# Reviewing a nanobody against a Scardovia wiggsiae response regulator

The starting design is a 116-residue nanobody (VHH) modeled against a response regulator transcription factor from Scardovia wiggsiae, possibly a single domain of that protein.

Target: MQLGALHGGGGVFLTPNLVSLVLKNGIRTSSRQYNIKHIQDLFDSLTLKELQIVHFIADGLSNKVIAEKLFITYSSVRRDISKILRKLHMHSRAEIISNWYKANLDL

Starting nanobody: EVQLVESGGGLVQAGGSLRLSCAASGSTSGIKIVGWYRQAPGKQRVVVASILRGTGADYSNSVKGRFTISRDNAKNTVYLQMNSLKPEDTAVYYCWLYKSASRDYWGQGTQVTVSS

Co-folded model of the target and the binder:
Amino acid sequence: MQLGALHGGGGVFLTPNLVSLVLKNGIRTSSRQYNIKHIQDLFDSLTLKELQIVHFIADGLSNKVIAEKLFITYSSVRRDISKILRKLHMHSRAEIISNWYKANLDL
Amino acid sequence: EVQLVESGGGLVQAGGSLRLSCAASGSTSGIKIVGWYRQAPGKQRVVVASILRGTGADYSNSVKGRFTISRDNAKNTVYLQMNSLKPEDTAVYYCWLYKSASRDYWGQGTQVTVSS
Repeated sequence: MQLGALHGGGGVFLTPNLVSLVLKNGIRTSSRQYNIKHIQDLFDSLTLKELQIVHFIADGLSNKVIAEKLFITYSSVRRDISKILRKLHMHSRAEIISNWYKANLDL
Repeated sequence: EVQLVESGGGLVQAGGSLRLSCAASGSTSGIKIVGWYRQAPGKQRVVVASILRGTGADYSNSVKGRFTISRDNAKNTVYLQMNSLKPEDTAVYYCWLYKSASRDYWGQGTQVTVSS
């Protein structure tokens, strides 16, 4: 784990607990940050409509309700989800949900 | 409940600009997506621009580079700056706020007409 800490100006005492908190909050493993960024880049490749569908999937909306919110057919939603899965290199709605929440964890 | 009121529509010549505003009132906490949709005559309502929590602003290909969505959280207002307008942009523009599966809100719409 690489250390990256930011300090305020002089006159501040750093206790062991404060140093530990800053390191935990200010440092993430390079491997984790790389994986999150890769997932974020995949989602950034989606069109606006496709990203909206992903948001609805993450909220647990059915394909029928998604179709209603987007003013498209149920069949169109199924085709769009299949396209999203291919673009993201994912195989299921559950995988979309899992990776979406990973990409939106703590910044 | 949330109420949305759009304003700023009107008639403009091609190449011109308009700024749409969407004032939100009521319970505006917990909003995940703010956005603009439009509906051209005889066509379905489609998304134009949105600000998605976690990813920022995004645009349909037809308006990218010409339209800019923004929000002022202190005023609970969402804006759509529309530049280099084309006749194809003629539509009713709707503001939309999304909180959750059963809690999304639409404005009544504002007409934008772009003459050639």

Structures and outcomes here are all computed, not measured, so read every effect on binding as a prediction. Numbering is sequential along each chain rather than by an antibody scheme.

The nanobody lies along a helical face of the target. Its Val47 and Asp58 meet target Leu48, Leu52 covers target Leu51 and His55, and Ile33 also touches that histidine. In CDR3, Trp96 and Tyr98 rest against target Phe56, while framework Arg45 and Trp106 contact target Phe71. Polar links run from binder Tyr37 to target Gln52, from Lys32 and Tyr98 to target Asp59, and from Asp104 to target Lys69.

## D58V and A101R

Together, D58V and A101R are predicted to be strongly advantageous. In CDR2, Val58 replaces a charge beside target Leu48 and also reaches Leu51, plausibly a better match for that hydrophobic patch. In CDR3, Ala101 touched target Leu61 and made a backbone hydrogen bond to Lys69, whereas Arg101 bonds through its backbone to target Asp59. Binder Ser50 gains a hydrogen bond to target Gln52, and binder Asp104 settles against target Lys69. Credit cannot be divided between the swaps, and both carry forward in the new running best.

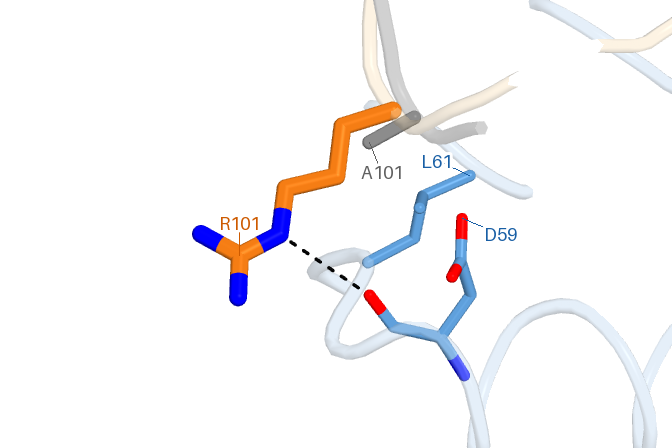
A101R near target Asp59 and Leu61, with the old side chain gray, the new one orange and target residues blue. Here and below, any dashes link polar atoms that lie close in one sampled model; the text counts only contacts that most of the models share.

## S50L and Y98M

The candidate with S50L and Y98M scores far below the running best. It has no reliable modeled placement, so its contacts are unknown. Leucine cannot reproduce the Ser50 bond to target Gln52, and methionine lacks the ring and hydroxyl that Tyr98 offers target Phe56 and Asp59. Either loss could matter.

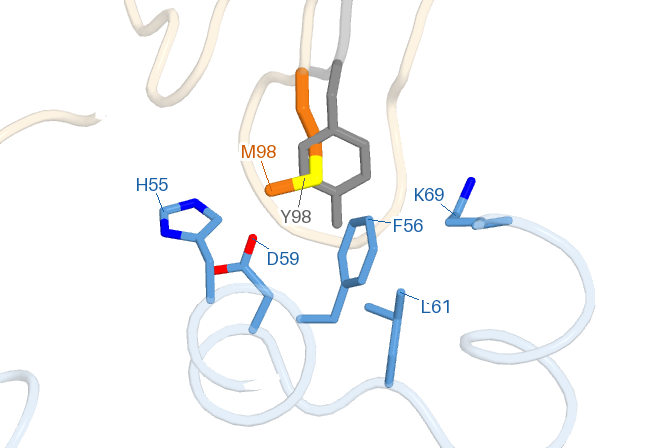
Y98M with target His55, Phe56, Asp59, Leu61 and Lys69.

## G54S and S102D

Combining G54S with S102D is predicted to be damaging. Gly54 only grazed the target, while Ser54 rests against its Trp100 and Asn104. Neither residue at binder position 102 holds a lasting contact, yet Arg101 loses its bond to target Asp59 and Asp104 fits less closely against target Lys69. The added negative charge may disturb CDR3, though neither swap is tested alone.

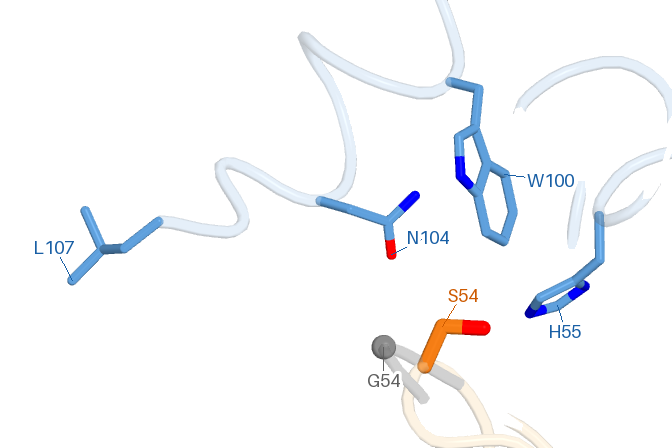
G54S with target His55, Trp100, Asn104 and Leu107.

## Y98H and R101I

A large drop in predicted binding follows Y98H and R101I. His98 still touches target Phe56 and hydrogen-bonds to Asp59, but the smaller ring gives up tyrosine's packing against Asp59 and Lys69. Ile101 meets target Leu61 and loses the backbone bond to Asp59. Keeping a hydrogen bond at binder position 98 appears insufficient when the surrounding contacts thin out.

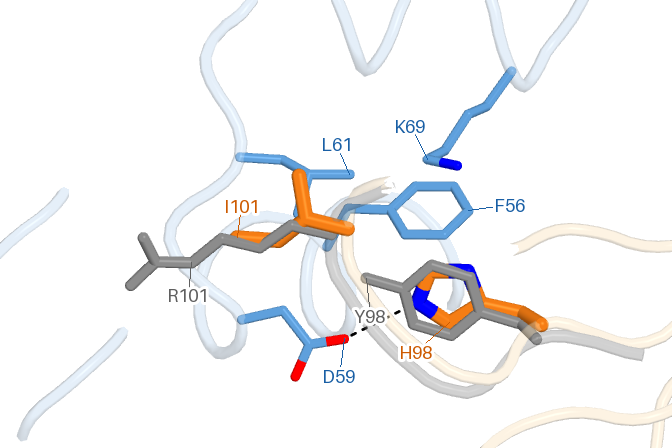
Y98H and R101I with target Phe56, Asp59, Leu61 and Lys69.

## V58D and R101P

With V58D and R101P, the candidate scores far below the running best. The model cannot place it with confidence. Asp58 returns a charge to where valine met target Leu48 and Leu51. Proline has no backbone NH and restricts loop shape, so it may be incompatible with the way Arg101 approaches target Asp59.

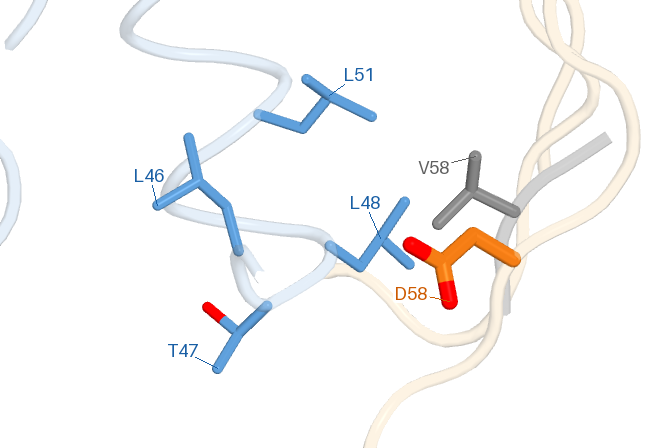
V58D with target Leu46, Thr47, Leu48 and Leu51.

## L52F and V58D

L52F paired with V58D is predicted to be tolerated, scoring about level with the running best, which stays in place. Phe52 keeps leucine's contacts with target Leu51 and His55 and adds Leu48 and Gln52, while Asp58 loses target Leu51. The larger ring may compensate for the missing valine. Alternatively, position 58 may matter little, and either reading casts suspicion on proline in the previous candidate.

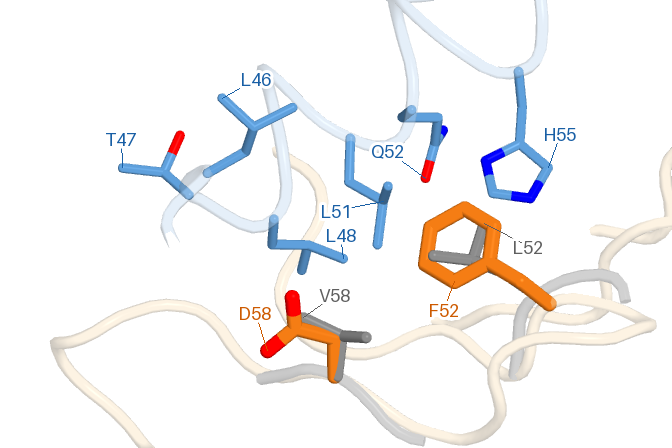
L52F and V58D with target Leu48, Leu51, Gln52 and His55.

## K32F and S50T

The swaps K32F and S50T are predicted to be severely damaging. No dependable binding arrangement emerges. Phenylalanine in CDR1 cannot form the Lys32 salt bridge with target Asp59. Threonine retains a hydroxyl, but its extra methyl group might crowd the spot where Ser50 bonds to target Gln52.

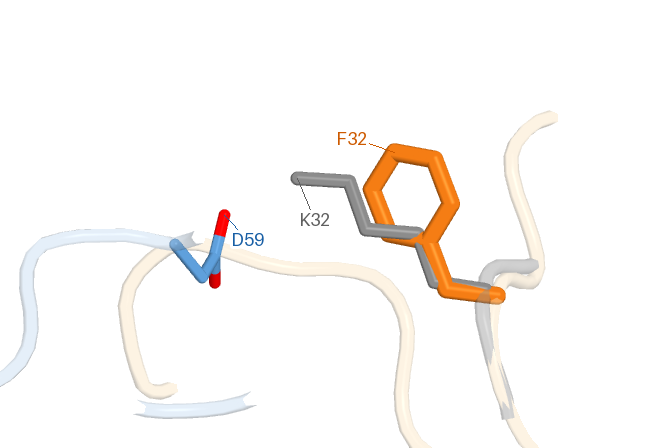
K32F beside target Asp59.

## L52V and R101S

Introducing L52V and R101S puts the candidate far below the running best. The shorter Val52 still reaches target Leu51 and His55, while Ser101 trades the backbone bond to target Asp59 for contact with Leu61. Elsewhere, Ser50 loses its bond to target Gln52, Val58 leaves target Leu51, and Asp104 loosens against target Lys69. These scattered losses suggest a shift in how the whole nanobody sits.

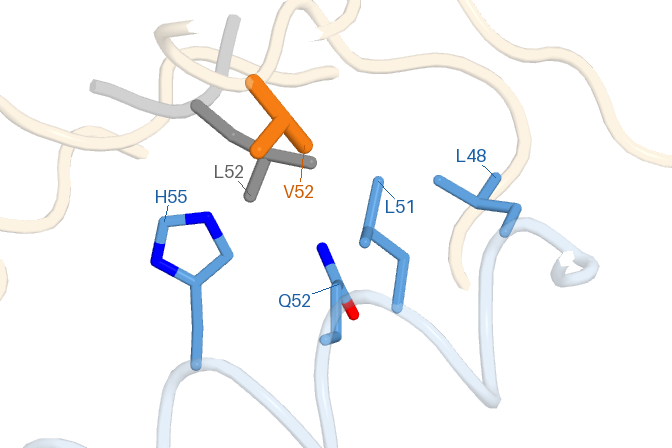
L52V with target Leu48, Leu51, Gln52 and His55.

## S50T and Y98F

S50T alongside Y98F is predicted to be highly damaging. The resulting complex is too uncertain to read for contacts. Phe98 lacks the hydroxyl that tyrosine offers target Asp59, and Thr50 adds a branch where serine faced target Gln52. Both candidates containing Thr50 lose a clear placement, which implicates it without isolating it.

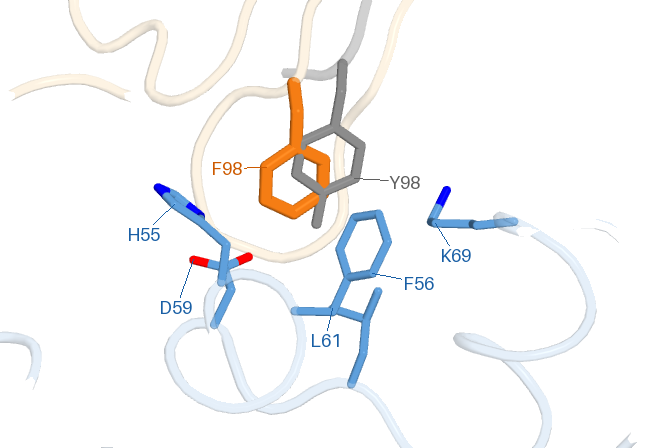
Y98F with target His55, Phe56, Asp59, Leu61 and Lys69.

## L52P and V58I

The pairing of L52P and V58I scores well below the running best, a large predicted loss. Ile58 touches target Leu48 and Leu51 just as valine does. Pro52 keeps target His55 but no longer covers Leu51. That lost coverage, perhaps with strain in the CDR2 backbone, is the likelier cause.

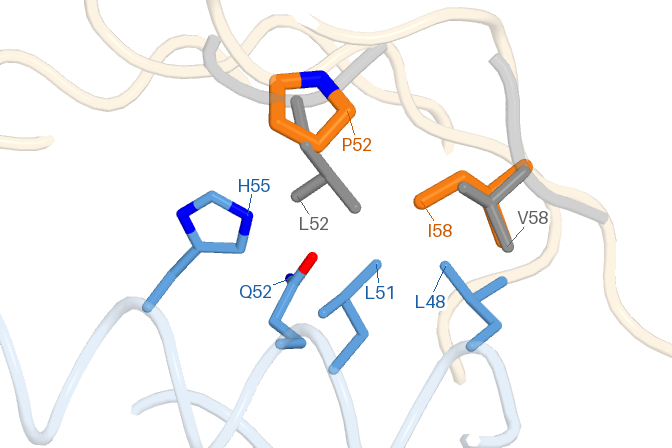
L52P and V58I with target Leu48, Leu51, Gln52 and His55.

## S50N and D104E

Predicted binding falls sharply with S50N and D104E. Glu104 preserves both the packing and the salt bridge that aspartate makes with target Lys69. Asn50, however, leans against target Leu48 instead of bonding to Gln52. This suggests that binder position 50 depends on serine's short reach as well as its polarity, although the longer glutamate could also carry a cost.

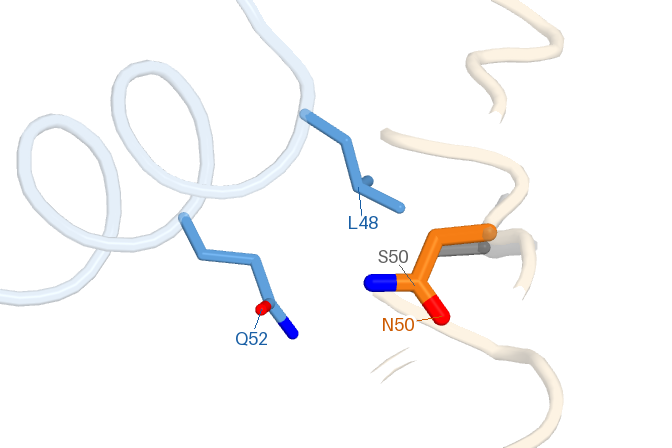
S50N with target Leu48 and Gln52.

## L52V and D104F

This candidate, carrying L52V and D104F, scores below the running best. Val52 now only skims target Leu51 and His55. Phe104 exchanges the salt bridge for packing against target Phe56, Leu61, Lys69 and Leu70. The framework shifts too: Tyr37 moves from target Phe71 to Leu70, and Gln44 engages target Ile72 and Thr73. Meanwhile Val58 loses target Leu51, and Arg101 loses its bond to target Asp59. The new packing apparently does not repay these losses.

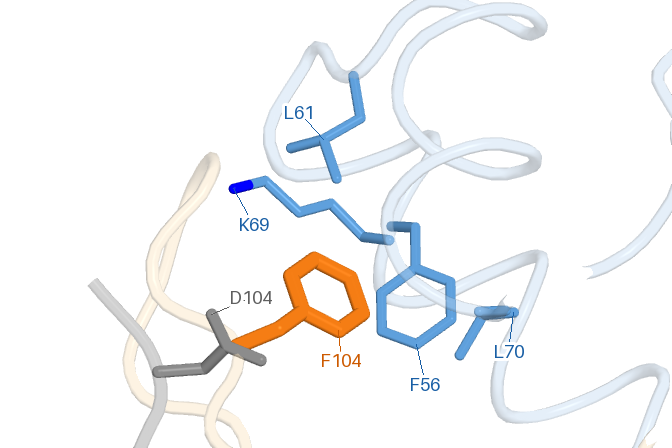
D104F with target Phe56, Leu61, Lys69 and Leu70.

## Y98F and R101N

Y98F with R101N is predicted to be damaging. Phe98 keeps tyrosine's packing and adds target Leu61, but cannot hydrogen-bond to Asp59. Asn101 makes no persistent contact, so the backbone bond to target Asp59 goes too, although binder Ser102 gains a bond to that aspartate. Because Phe98 allows a defined complex here, Thr50 looks more responsible for the uncertain placement when those two were paired.

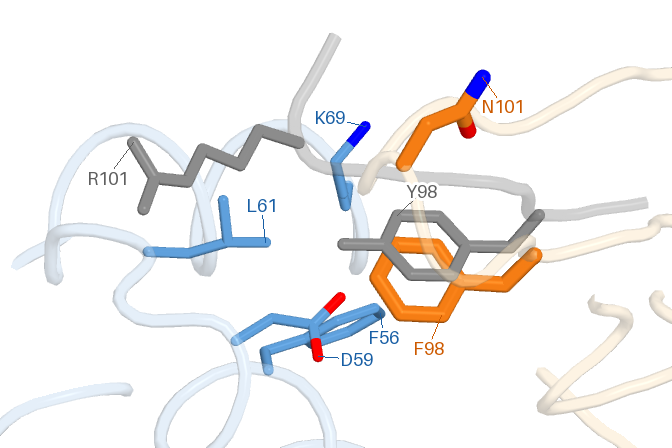
Y98F and R101N with target Phe56, Asp59, Leu61 and Lys69.

## I33V and V58T

After I33V and V58T, the candidate lands far below the running best. Val33 still touches target His55, and Thr58 still meets target Leu48 and Leu51. The visible casualty is the bond from binder Ser50 to target Gln52. The contacts do not readily explain so large a drop.

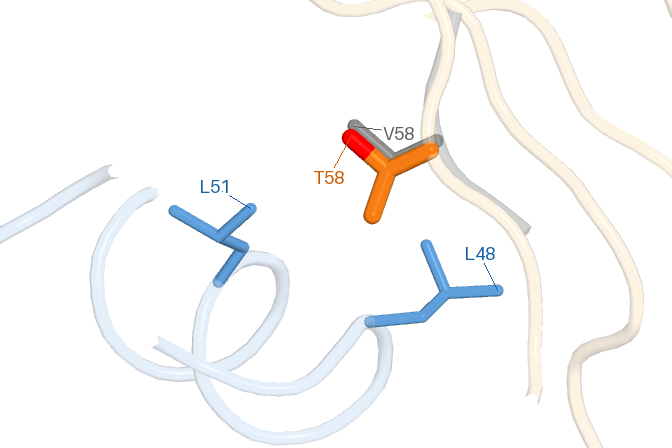
V58T with target Leu48 and Leu51.

## Y98R and R101K

The combination of Y98R and R101K is predicted to be very damaging. Its position on the target is unresolved. Arg98 could in principle pair with target Asp59, but it removes the aromatic ring from target Phe56 and brings positive charge near Lys69. Lys101 conserves arginine's charge, though whether it keeps the backbone bond is unknown.

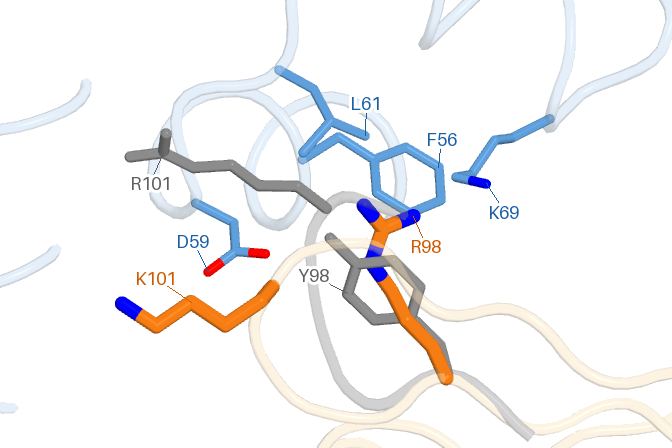
Y98R and R101K laid onto the earlier design's pose, with target Phe56, Asp59, Leu61 and Lys69.

## L52T and Y59F

Making L52T and Y59F yields a candidate that scores far below the running best. Binder position 59 only brushes target Leu48, with either ring. Thr52 loses leucine's hold on target Leu51 and His55. That points to a need for nonpolar bulk at position 52, consistent with the valine, proline and phenylalanine candidates.

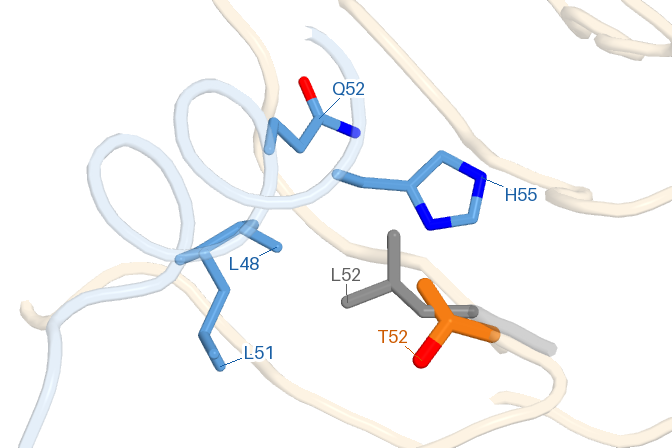
L52T with target Leu48, Leu51, Gln52 and His55.

## K32Q and T55Y

K32Q together with T55Y is predicted to be advantageous. Gln32 gives up the salt bridge with target Asp59 and only glances off His55. Where Thr55 hardly reached the target, Tyr55 lies against its Leu51 and Trp100 and hydrogen-bonds to its Asp44. Extending the interface this way plausibly outweighs the lost charge pair, though the swaps are not separated. Both carry forward into the new running best.

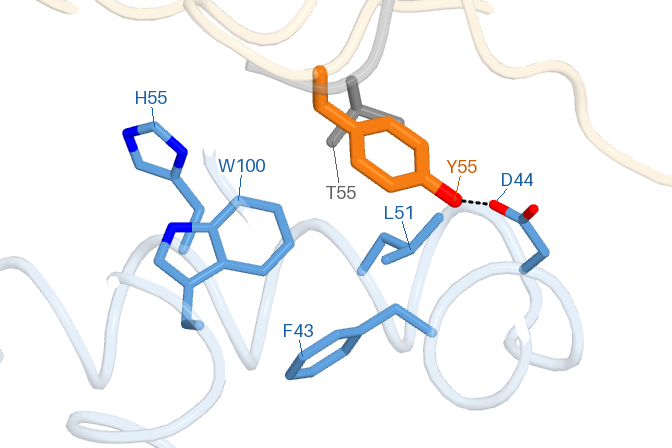
T55Y with target Phe43, Asp44, Leu51, His55 and Trp100.

## The final design

The best design overall carries K32Q, T55Y, D58V and A101R. It scores far above the start, and its predicted interface is moderately confident.

Final nanobody: EVQLVESGGGLVQAGGSLRLSCAASGSTSGIQIVGWYRQAPGKQRVVVASILRGYGAVYSNSVKGRFTISRDNAKNTVYLQMNSLKPEDTAVYYCWLYKSRSRDYWGQGTQVTVSS

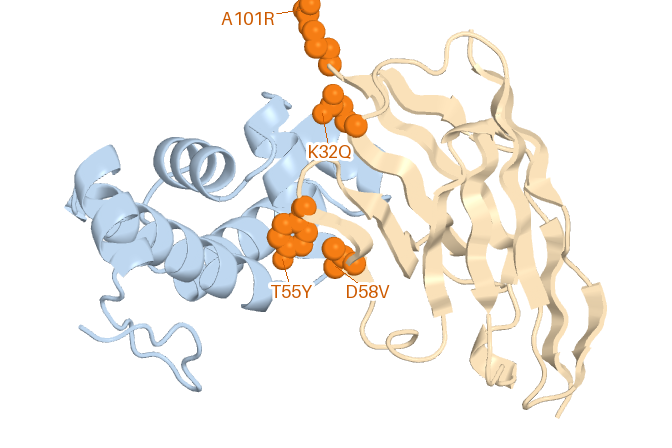
The final complex, with the target pale blue, the binder pale orange and side chains that differ from the start as orange spheres.

## What the target wants from a binder

The predictions favor covering target Leu48, Leu51, His55 and Trp100 with nonpolar or aromatic side chains. On the binder, that means leucine or possibly phenylalanine at 52, valine at 58, and tyrosine at 55, which also reaches target Asp44. Small, polar Ser50 joins Tyr37 in bonding to target Gln52.

In CDR3, they favor Trp96 and Tyr98 over target Phe56, with Tyr98 and the Arg101 backbone bonding to target Asp59, and an acidic residue at 104 facing target Lys69. Framework Tyr37, Arg45 and Trp106 cover target Phe71. The Lys32 salt bridge appears dispensable, at least alongside Tyr55.

Because every swap comes paired, the cautions are inferences. The predictions argue against enlarging Ser50, shrinking Leu52, replacing Tyr98 or Arg101, and putting proline at binder position 52 or 101.